The target is a bacteriocin immunity protein from Lactobacillaceae.

Target sequence: MKSNEEEITRKNTKQYVKELYSLLMKRPDQSAELLNITDVLLQVYKKIDQVKNPEALVNRLINYIRILASKGRIHFPAPQEDLIIKLGAIGQKAGLNGLYMADFSDKSQFYSPLEKMPRRE

Starting minibinder sequence: MTALQRRIIRLERELDELVDRAFEAHAKGDYREFYRLLRQYYRKAAVLLRAVRQDAREMRRRGKPPLVQ

Structure prediction before any mutation:
């Protein structure tokens, strides 16, 4: 019952993340901020089936995207923005779990200590 | 719809398939396959870019909107 709704959430997250990644890859301007965003999209796709609270992971993703886009002055055209909004709707369901994040701009939040985190400078 | 525009649609589908395969390889930790697929993606993306630019030139000459705006 509840696991079916979560399975749908995980499936939709994976699809939107792949679609967003594909659109971002096509951009001519591949800044450090954009590359960091695409790295994190890959990590979220990898981890979304393994985490206990997929909405909380998506909430962290969306906050990361918005902070990095602001820092890098990245404008998202409508197709990209629509996907970010759809992911945002998923992340909003996190409730209190989405509120307990000390630094949303920290890329390492998406990596375990044993994983290699690409450096984008 | 022109033959070039149908080719653009096929190229976009093929790029989506490459992204799907790359994501699955990355999720399994198969980074060698992931980077191999990324190289294929970038080669095909260059082909798509040329096709999109050609379509824009042809449609401009015919007074029609391009497939990709």
């Amino acid at each position: 019952m509840k696991s079916n709704e979560e399975e749908i959430t995980r499936k939709n997250t994976k699809q939107y993340v792949k679609e967003l990644y594909s659109l971002l890859m096509k951009r001519p301007d591949q800044s450090a901020e954009l590359l960091n965003i695409t790295d994190v999209l890959l990590q979220v796709y990898k981890k979304i089936d393994q985490v206990k609270n997929p909405e909380a992971l998506v909430n962290r993703l969306i906050n990361y995207i918005r902070i990095l886009a602001s820092k890098g002055r990245i404008h998202f055209p409508a197709p990209q923005e629509d996907l970010i909004i759809k992911l945002g709707a998923i992340g909003q369901k996190a409730g209190l779990n989405g509120l307990y994040m000390a630094d949303f701009s920290d890329k390492s939040q998406f990596y375990s200590p044993l994983e290699k985190m690409p450096r984008r400078e | 719809m022109t033959a070039l525009q149908r080719r653009i649609i096929r190229l976009e589908r093929e790029l989506d398939e490459l992204v799907d395969r790359a994501f699955e390889a990355h999720a399994k930790g198969d980074y060698r396959e992931f980077y191999r697929l990324l190289r294929q993606y970038y080669r095909k993306a260059a082909v798509l870019l040329r096709a999109v630019r050609q379509d824009a030139r042809e449609m401009r000459r015919r007074g029609k909107p391009p497939l990709v705006q």

Every statement about binding is a prediction drawn from a modeled interface, so structures and outcomes alike are computed rather than measured.

The first round makes E24K, a charge reversal in the binder's first helix. The starting design, which serves as the parent sequence, cannot be placed reliably on the target, so E24 has no assignable contacts. Carrying E24K, the binder is predicted to attach less firmly. Its placement is also uncertain, leaving no structural explanation, and the mutation is dropped.

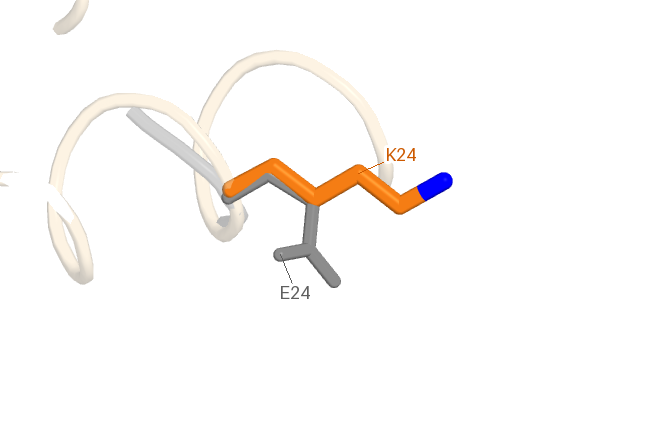
E24K is shown with the parent overlaid on the new pose, the old side chain gray and the new one orange; target residues, blue in close-ups, are too distant to appear here. Throughout, dashed lines are the polar contacts of just the one model drawn; some don't hold up in repeat predictions, and the text doesn't count them.

The second round pairs D16L in the first helix with F34L in the second, at positions with no established partners. For this binder, the predicted association is disfavored relative to the parent sequence. No dependable pose emerges, and the effect of removing a carboxylate cannot be separated from that of removing an aromatic ring. Neither mutation is kept.

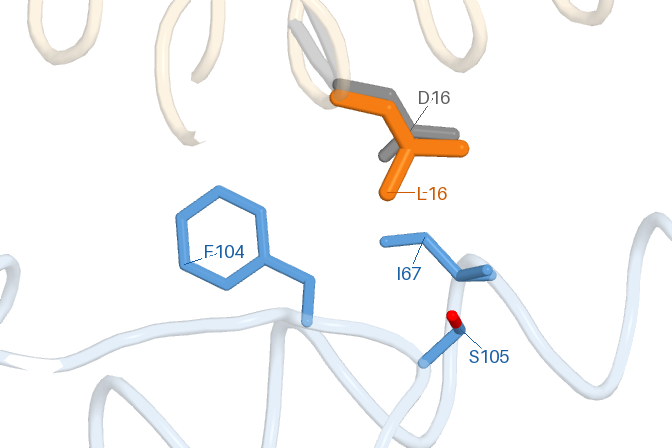
D16L is shown with target I67, F104 and S105, the parent overlaid on the new pose.

Round three returns to the binder's E24, its surroundings still undefined, and substitutes a branched hydrophobic residue. Once E24I is made, the modeled interaction is undermined, and the binding mode stays unresolved. Since lysine and isoleucine both fall short, the acidic side chain may be useful here, and it is retained.

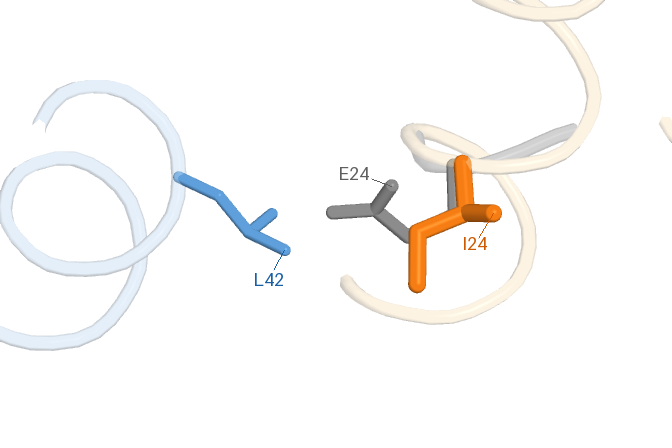
E24I is shown with target L42, the parent superimposed on the new pose.

In round four, Y41N replaces a second-helix tyrosine of unknown contacts with a small amide. With Y41N in place, the binder is predicted to underperform the parent sequence. The asparagine cannot be assigned a partner either. Loss of a broad aromatic surface is a possible cause, and the mutation is set aside.

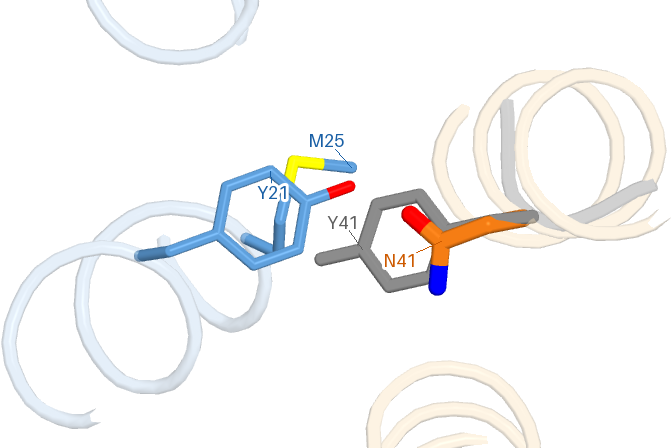
Y41N is shown with target Y21 and M25, the parent overlaid on the new pose.

Round five makes Y31Q near the start of the second helix, where the tyrosine has no defined partner. Carrying Y31Q, the binder is expected to hold the target less firmly. Glutamine can still form hydrogen bonds but is more flexible and lacks the ring; without a reliable pose, it is unclear which difference matters. The tyrosine stays.

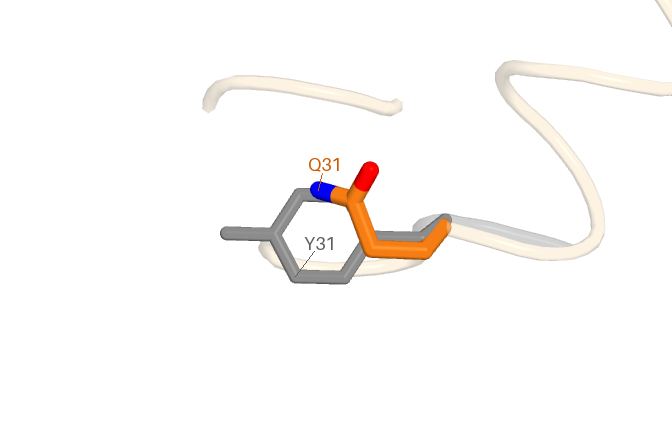
Y31Q is shown with the parent overlaid on the new pose and no target residue in range.

Round six combines D20E, which lengthens an acidic side chain, with H26S, which trades an imidazole for a small hydroxyl group. Neither first-helix residue has known contacts in the parent. The computed association of this variant is disfavored relative to the parent sequence. Its position on the target remains doubtful, neither mutation can be blamed individually, and both are discarded.

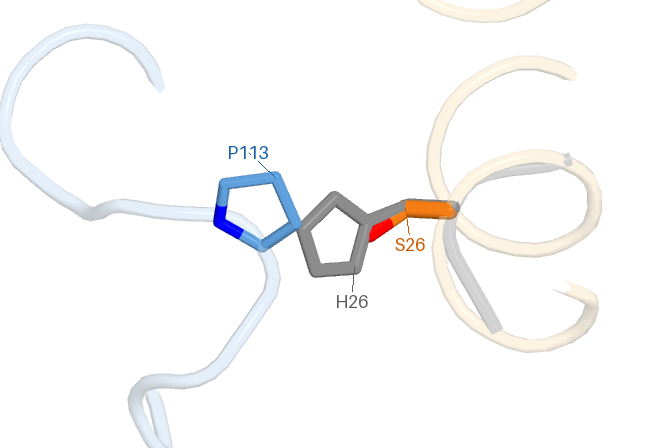
H26S is shown with target P113, the parent superimposed on the new pose.

Round seven revisits the binder's Y41, still without an assigned partner, and introduces a short acid. Once Y41D is made, the predicted interaction is weakened, and no trustworthy pose results. Together with Y41N, this suggests that small polar residues suit the position poorly, perhaps also because both are weak helix formers. The parent sequence is unchanged.

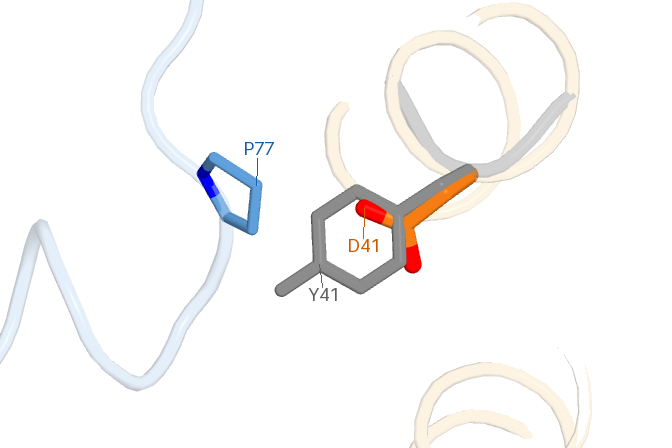
Y41D is shown with target P77, the parent overlaid on the new pose.

In round eight, A27S adds a hydroxyl to an alanine of undetermined contacts near the end of the first helix. With A27S in place, the binder underperforms the parent sequence in the prediction. The complex is again ill defined, although serine's greater polarity or lower helix propensity could contribute. Alanine is retained.

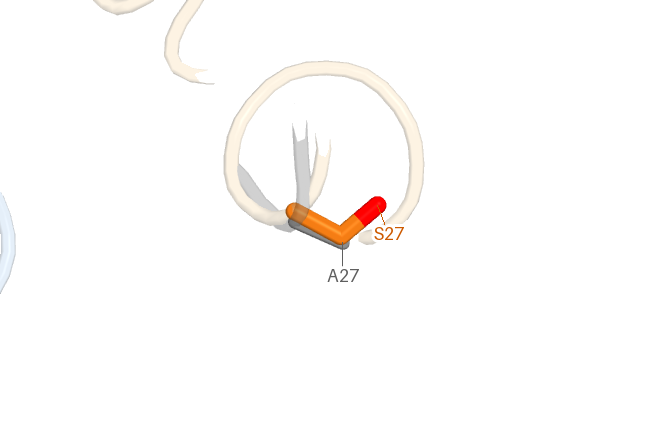
A27S is shown with the parent overlaid on the new pose and no target residue nearby.

Round nine alters adjacent first-helix residues through F23A and E24Q, neither original side chain having an identifiable partner. Carrying both, the binder is predicted to attach less firmly, and it still lacks a credible placement. The result agrees with the earlier replacements of E24, but removing the phenyl ring could equally account for it. The pair is dropped.

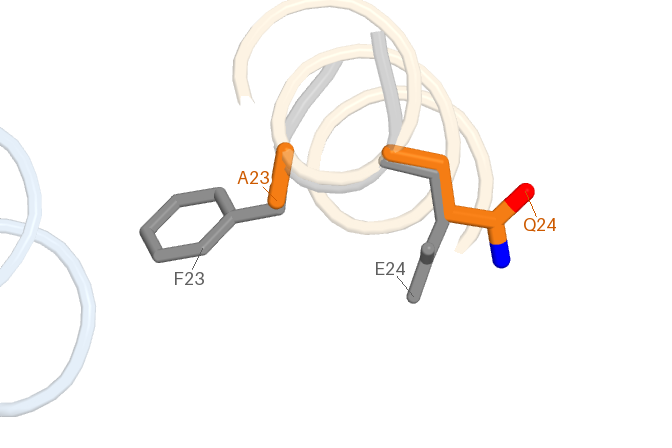
F23A and E24Q are shown with the parent overlaid on the new pose and no target residue close enough to draw.

Round ten makes V19M in the first helix, exchanging a compact valine of unknown contacts for a longer, flexible side chain. For the binder carrying V19M, the modeled association is disfavored relative to the parent sequence. The pose is too uncertain to interpret, but since both residues are nonpolar, size or shape may be responsible. Valine stays.

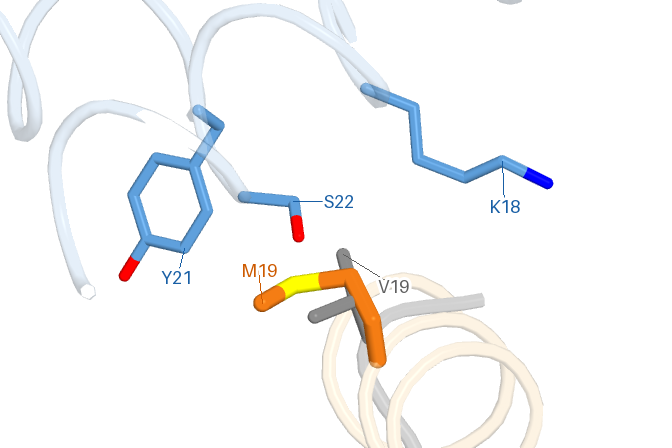
V19M is shown with target K18, Y21 and S22.

Round eleven replaces the first-helix H26, whose partners are likewise unresolved, with valine. Once H26V is made, the computed interaction is undermined, with no reliable contacts to explain why. The outcome is compatible with a preference for histidine, though the earlier H26S was not tested alone. The starting design remains the parent sequence.

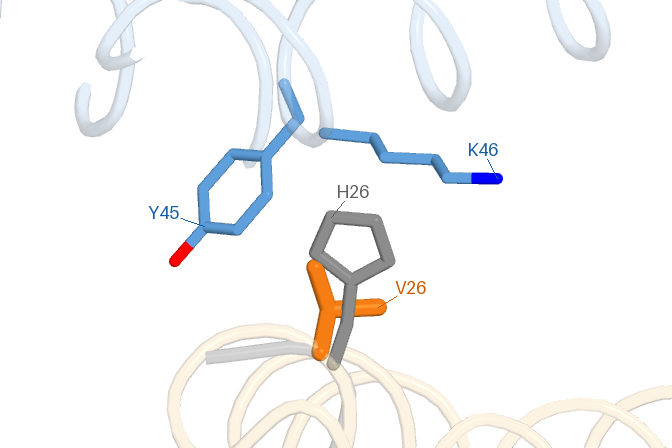
H26V is shown with target Y45 and K46, the parent superimposed on the new pose.

In round twelve, Y41F removes only the hydroxyl from the second-helix tyrosine, for which no contacts can be assigned. With Y41F in place, the binder is predicted to outperform the parent sequence by a wide margin. The complex now has a well-defined pose, in which the binder's F41 rests against target M25. Methionine's pliable, nonpolar side chain is a good partner for an aromatic ring. A plausible reading of all the variants at this position is that it needs a hydrophobic surface: asparagine and aspartate remove the ring, while tyrosine brings a hydroxyl that may be costly to bury. Y41F is carried forward.

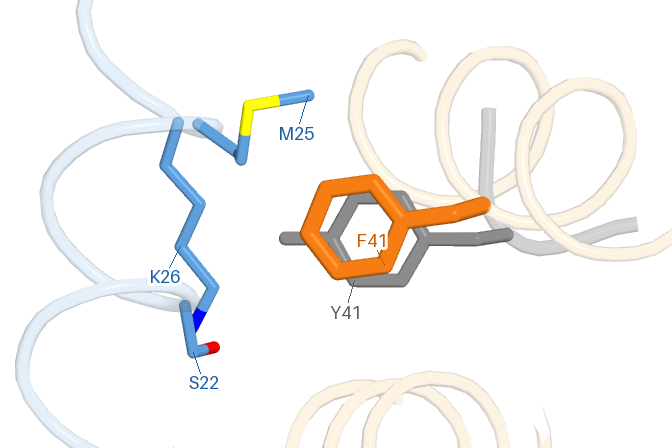
Y41F is shown with target S22, M25 and K26.

Round thirteen combines R7W, early in the first helix, with V68A in the C-terminal loop. Neither original residue touches the target consistently. Carrying these mutations, the binder is expected to attach about as firmly as the parent sequence. The new residues also make no lasting contact, which suggests that even a large aromatic group adds little when it has no partner. Neither is adopted.

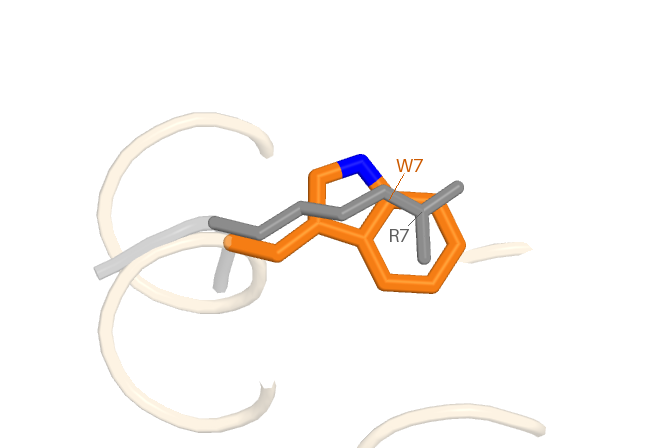
R7W is shown with no target residue near enough to draw.

Round fourteen makes E12D in the first helix and L38E in the second. In the parent, E12 has no persistent partner, and L38 only grazes target Y21 and M25. For the binder carrying both mutations, the predicted association is favored over the parent sequence. D12 forms a salt bridge with target K26, E38 lightly brushes target M25 and R120, and the binder's V19 gains packing against target K18. The shorter acid may present its charge to K26 more suitably, while a glutamate near R120 may complement this positively charged surface. Their contributions are not isolated, and both enter the parent sequence.

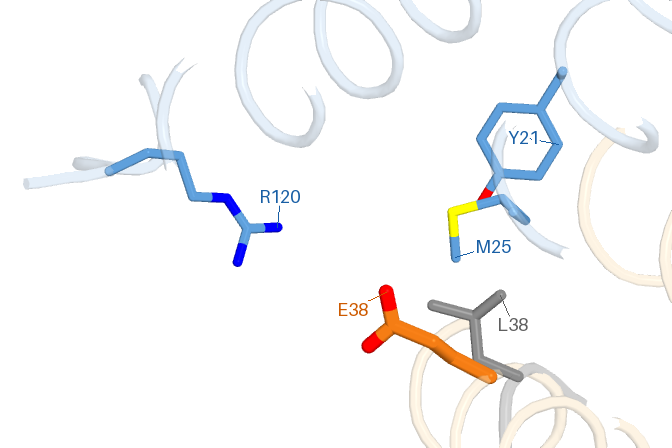
L38E is shown with target Y21, M25 and R120.

Round fifteen introduces L48Y farther along the second helix, where the leucine makes no sustained contact with the target. Once L48Y is made, the modeled interaction is greatly strengthened. Y48 lies against target K26, and at the other end of the interface the binder's A27 now meets target Y45. Tyrosine probably spans a gap that leucine cannot, and the methylene groups of a lysine offer a ring a useful packing surface. The distant gain suggests that the binder as a whole may also sit more snugly. L48Y is carried forward.

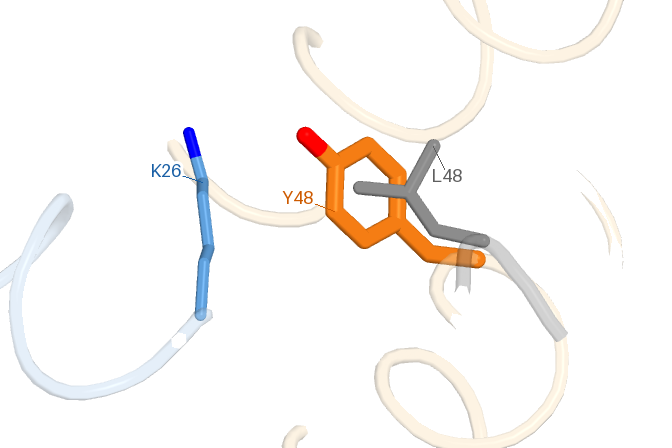
L48Y is shown with target K26.

Round sixteen makes V19W in the first helix, where the valine nestles among target K18, Y21 and S22. With V19W in place, the binder is predicted to fall far below the parent sequence. W19 forms a hydrogen bond to the backbone of target K18 and packs against target K18, Y21 and L42, but the pose shifts. The binder's F23, H26 and F34 gain contacts with target K14, Y45 and K46, respectively. Meanwhile, binder D16 loses its hydrogen bond to target S22, binder D20 its packing against target K18, and binder F23 its packing against target Y21. The indole seems too large for the site, so that its new contacts come at the expense of a better arrangement. This would also fit the result for V19M, and valine is retained.

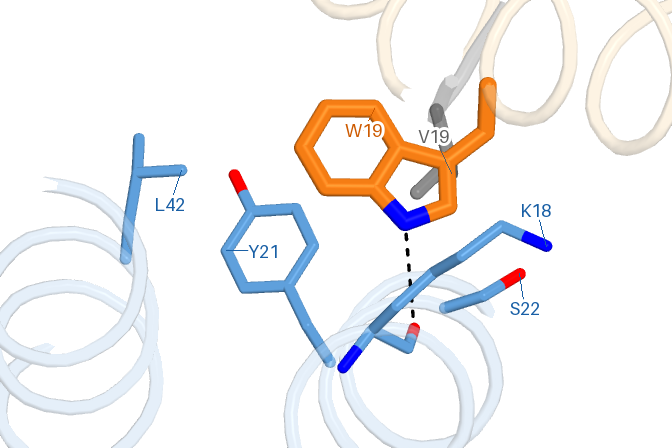
V19W is shown with target K18, Y21, S22 and L42.

Round seventeen changes side-chain length while conserving charge, through D16E in the first helix and E38D in the second. D16 forms a hydrogen bond with target S22 and a salt bridge with target K26, whereas E38 only skims target R120. Carrying the pair, the binder is expected to attach less firmly. E16 keeps the same interactions, D38 makes glancing contact with target Y21 and M25, and the binder's H26 and L49 gain packing against target Q43 and K26, respectively. These contacts do not readily explain the decline. The cost of ordering a longer side chain at position 16 and the lost approach to R120 are both possibilities. Neither mutation is kept.

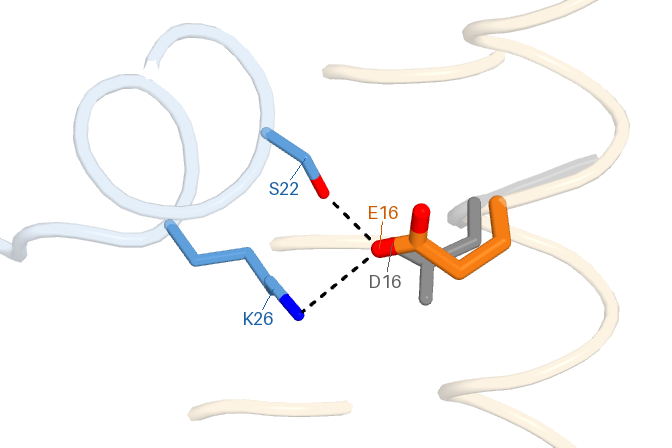
D16E is shown with target S22 and K26.

Round eighteen replaces aromatic residues of the second helix through F34M and Y48D. In the parent, F34 sits against target L42 and Y48 against target K26. For this variant, the computed association is strongly disfavored relative to the parent sequence. M34 scarcely reaches L42, and D48 has no stable partner, despite carrying a charge opposite to that of K26. The binder's H26 gains contacts with target Q43 and K46, but its A27 and L49 lose their packing against target Y45 and P28. Loss of aromatic packing at both ends of the interface is the likely cause, although the share of each mutation is unknown. Both are rejected.

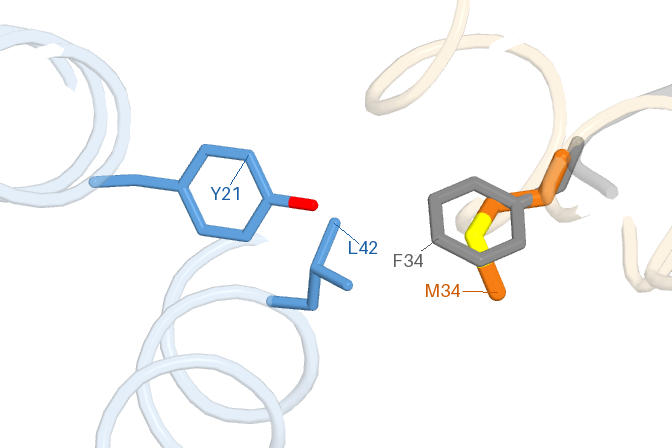
F34M is shown with target Y21 and L42.

The highest-ranked variant is that of round fifteen, which carries E12D, L38E, Y41F and L48Y. Its interface is modeled with confidence, and it is predicted to bind far better than the starting design.

Final sequence: MTALQRRIIRLDRELDELVDRAFEAHAKGDYREFYRLERQFYRKAAVYLRAVRQDAREMRRRGKPPLVQ

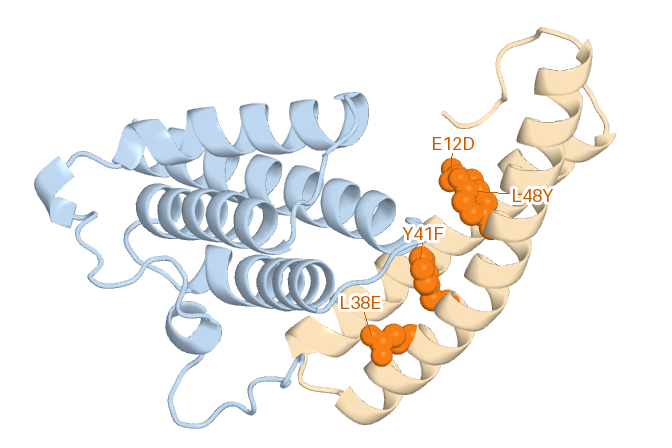
The whole final complex is shown with the target pale blue, the binder pale orange and the side chains that differ from the start as orange spheres.

The predictions favor a binder that covers the target's helical surface with nonpolar side chains and meets its lysines with acids. The clearest evidence, from single mutations, concerns the second helix: position 41 is best served by phenylalanine against target M25, and position 48 by tyrosine against target K26. In the final model this helix also sets Y42 against target M25, F34 against target L42 and L49 against target P28, while its Y31 forms a hydrogen bond with target K46.

On the first helix, the favored arrangement has a compact valine at position 19 among target K18, Y21 and S22, with the ring of F23 spanning target K18, Y21, L42 and Y45. The binder's H26 and A27 extend this packing to target L42 and Y45, respectively, and its L15 lies against target K26. Aspartates supply the charge pairing, with D12 and D16 engaging target K26 and D20 engaging target K18. Support for D12, and for the peripheral E38 on the second helix, comes only from paired mutations.

The predictions argue against enlarging binder position 19, placing polar groups at position 41, or removing the rings at positions 34 and 48 together. They also show no benefit from the changes tried away from the interface, and they caution that conserving charge or gaining new contacts does not ensure a better fit. This target appears to reward side chains whose size and reach add packing or charge pairing while leaving the rest of the interface seated.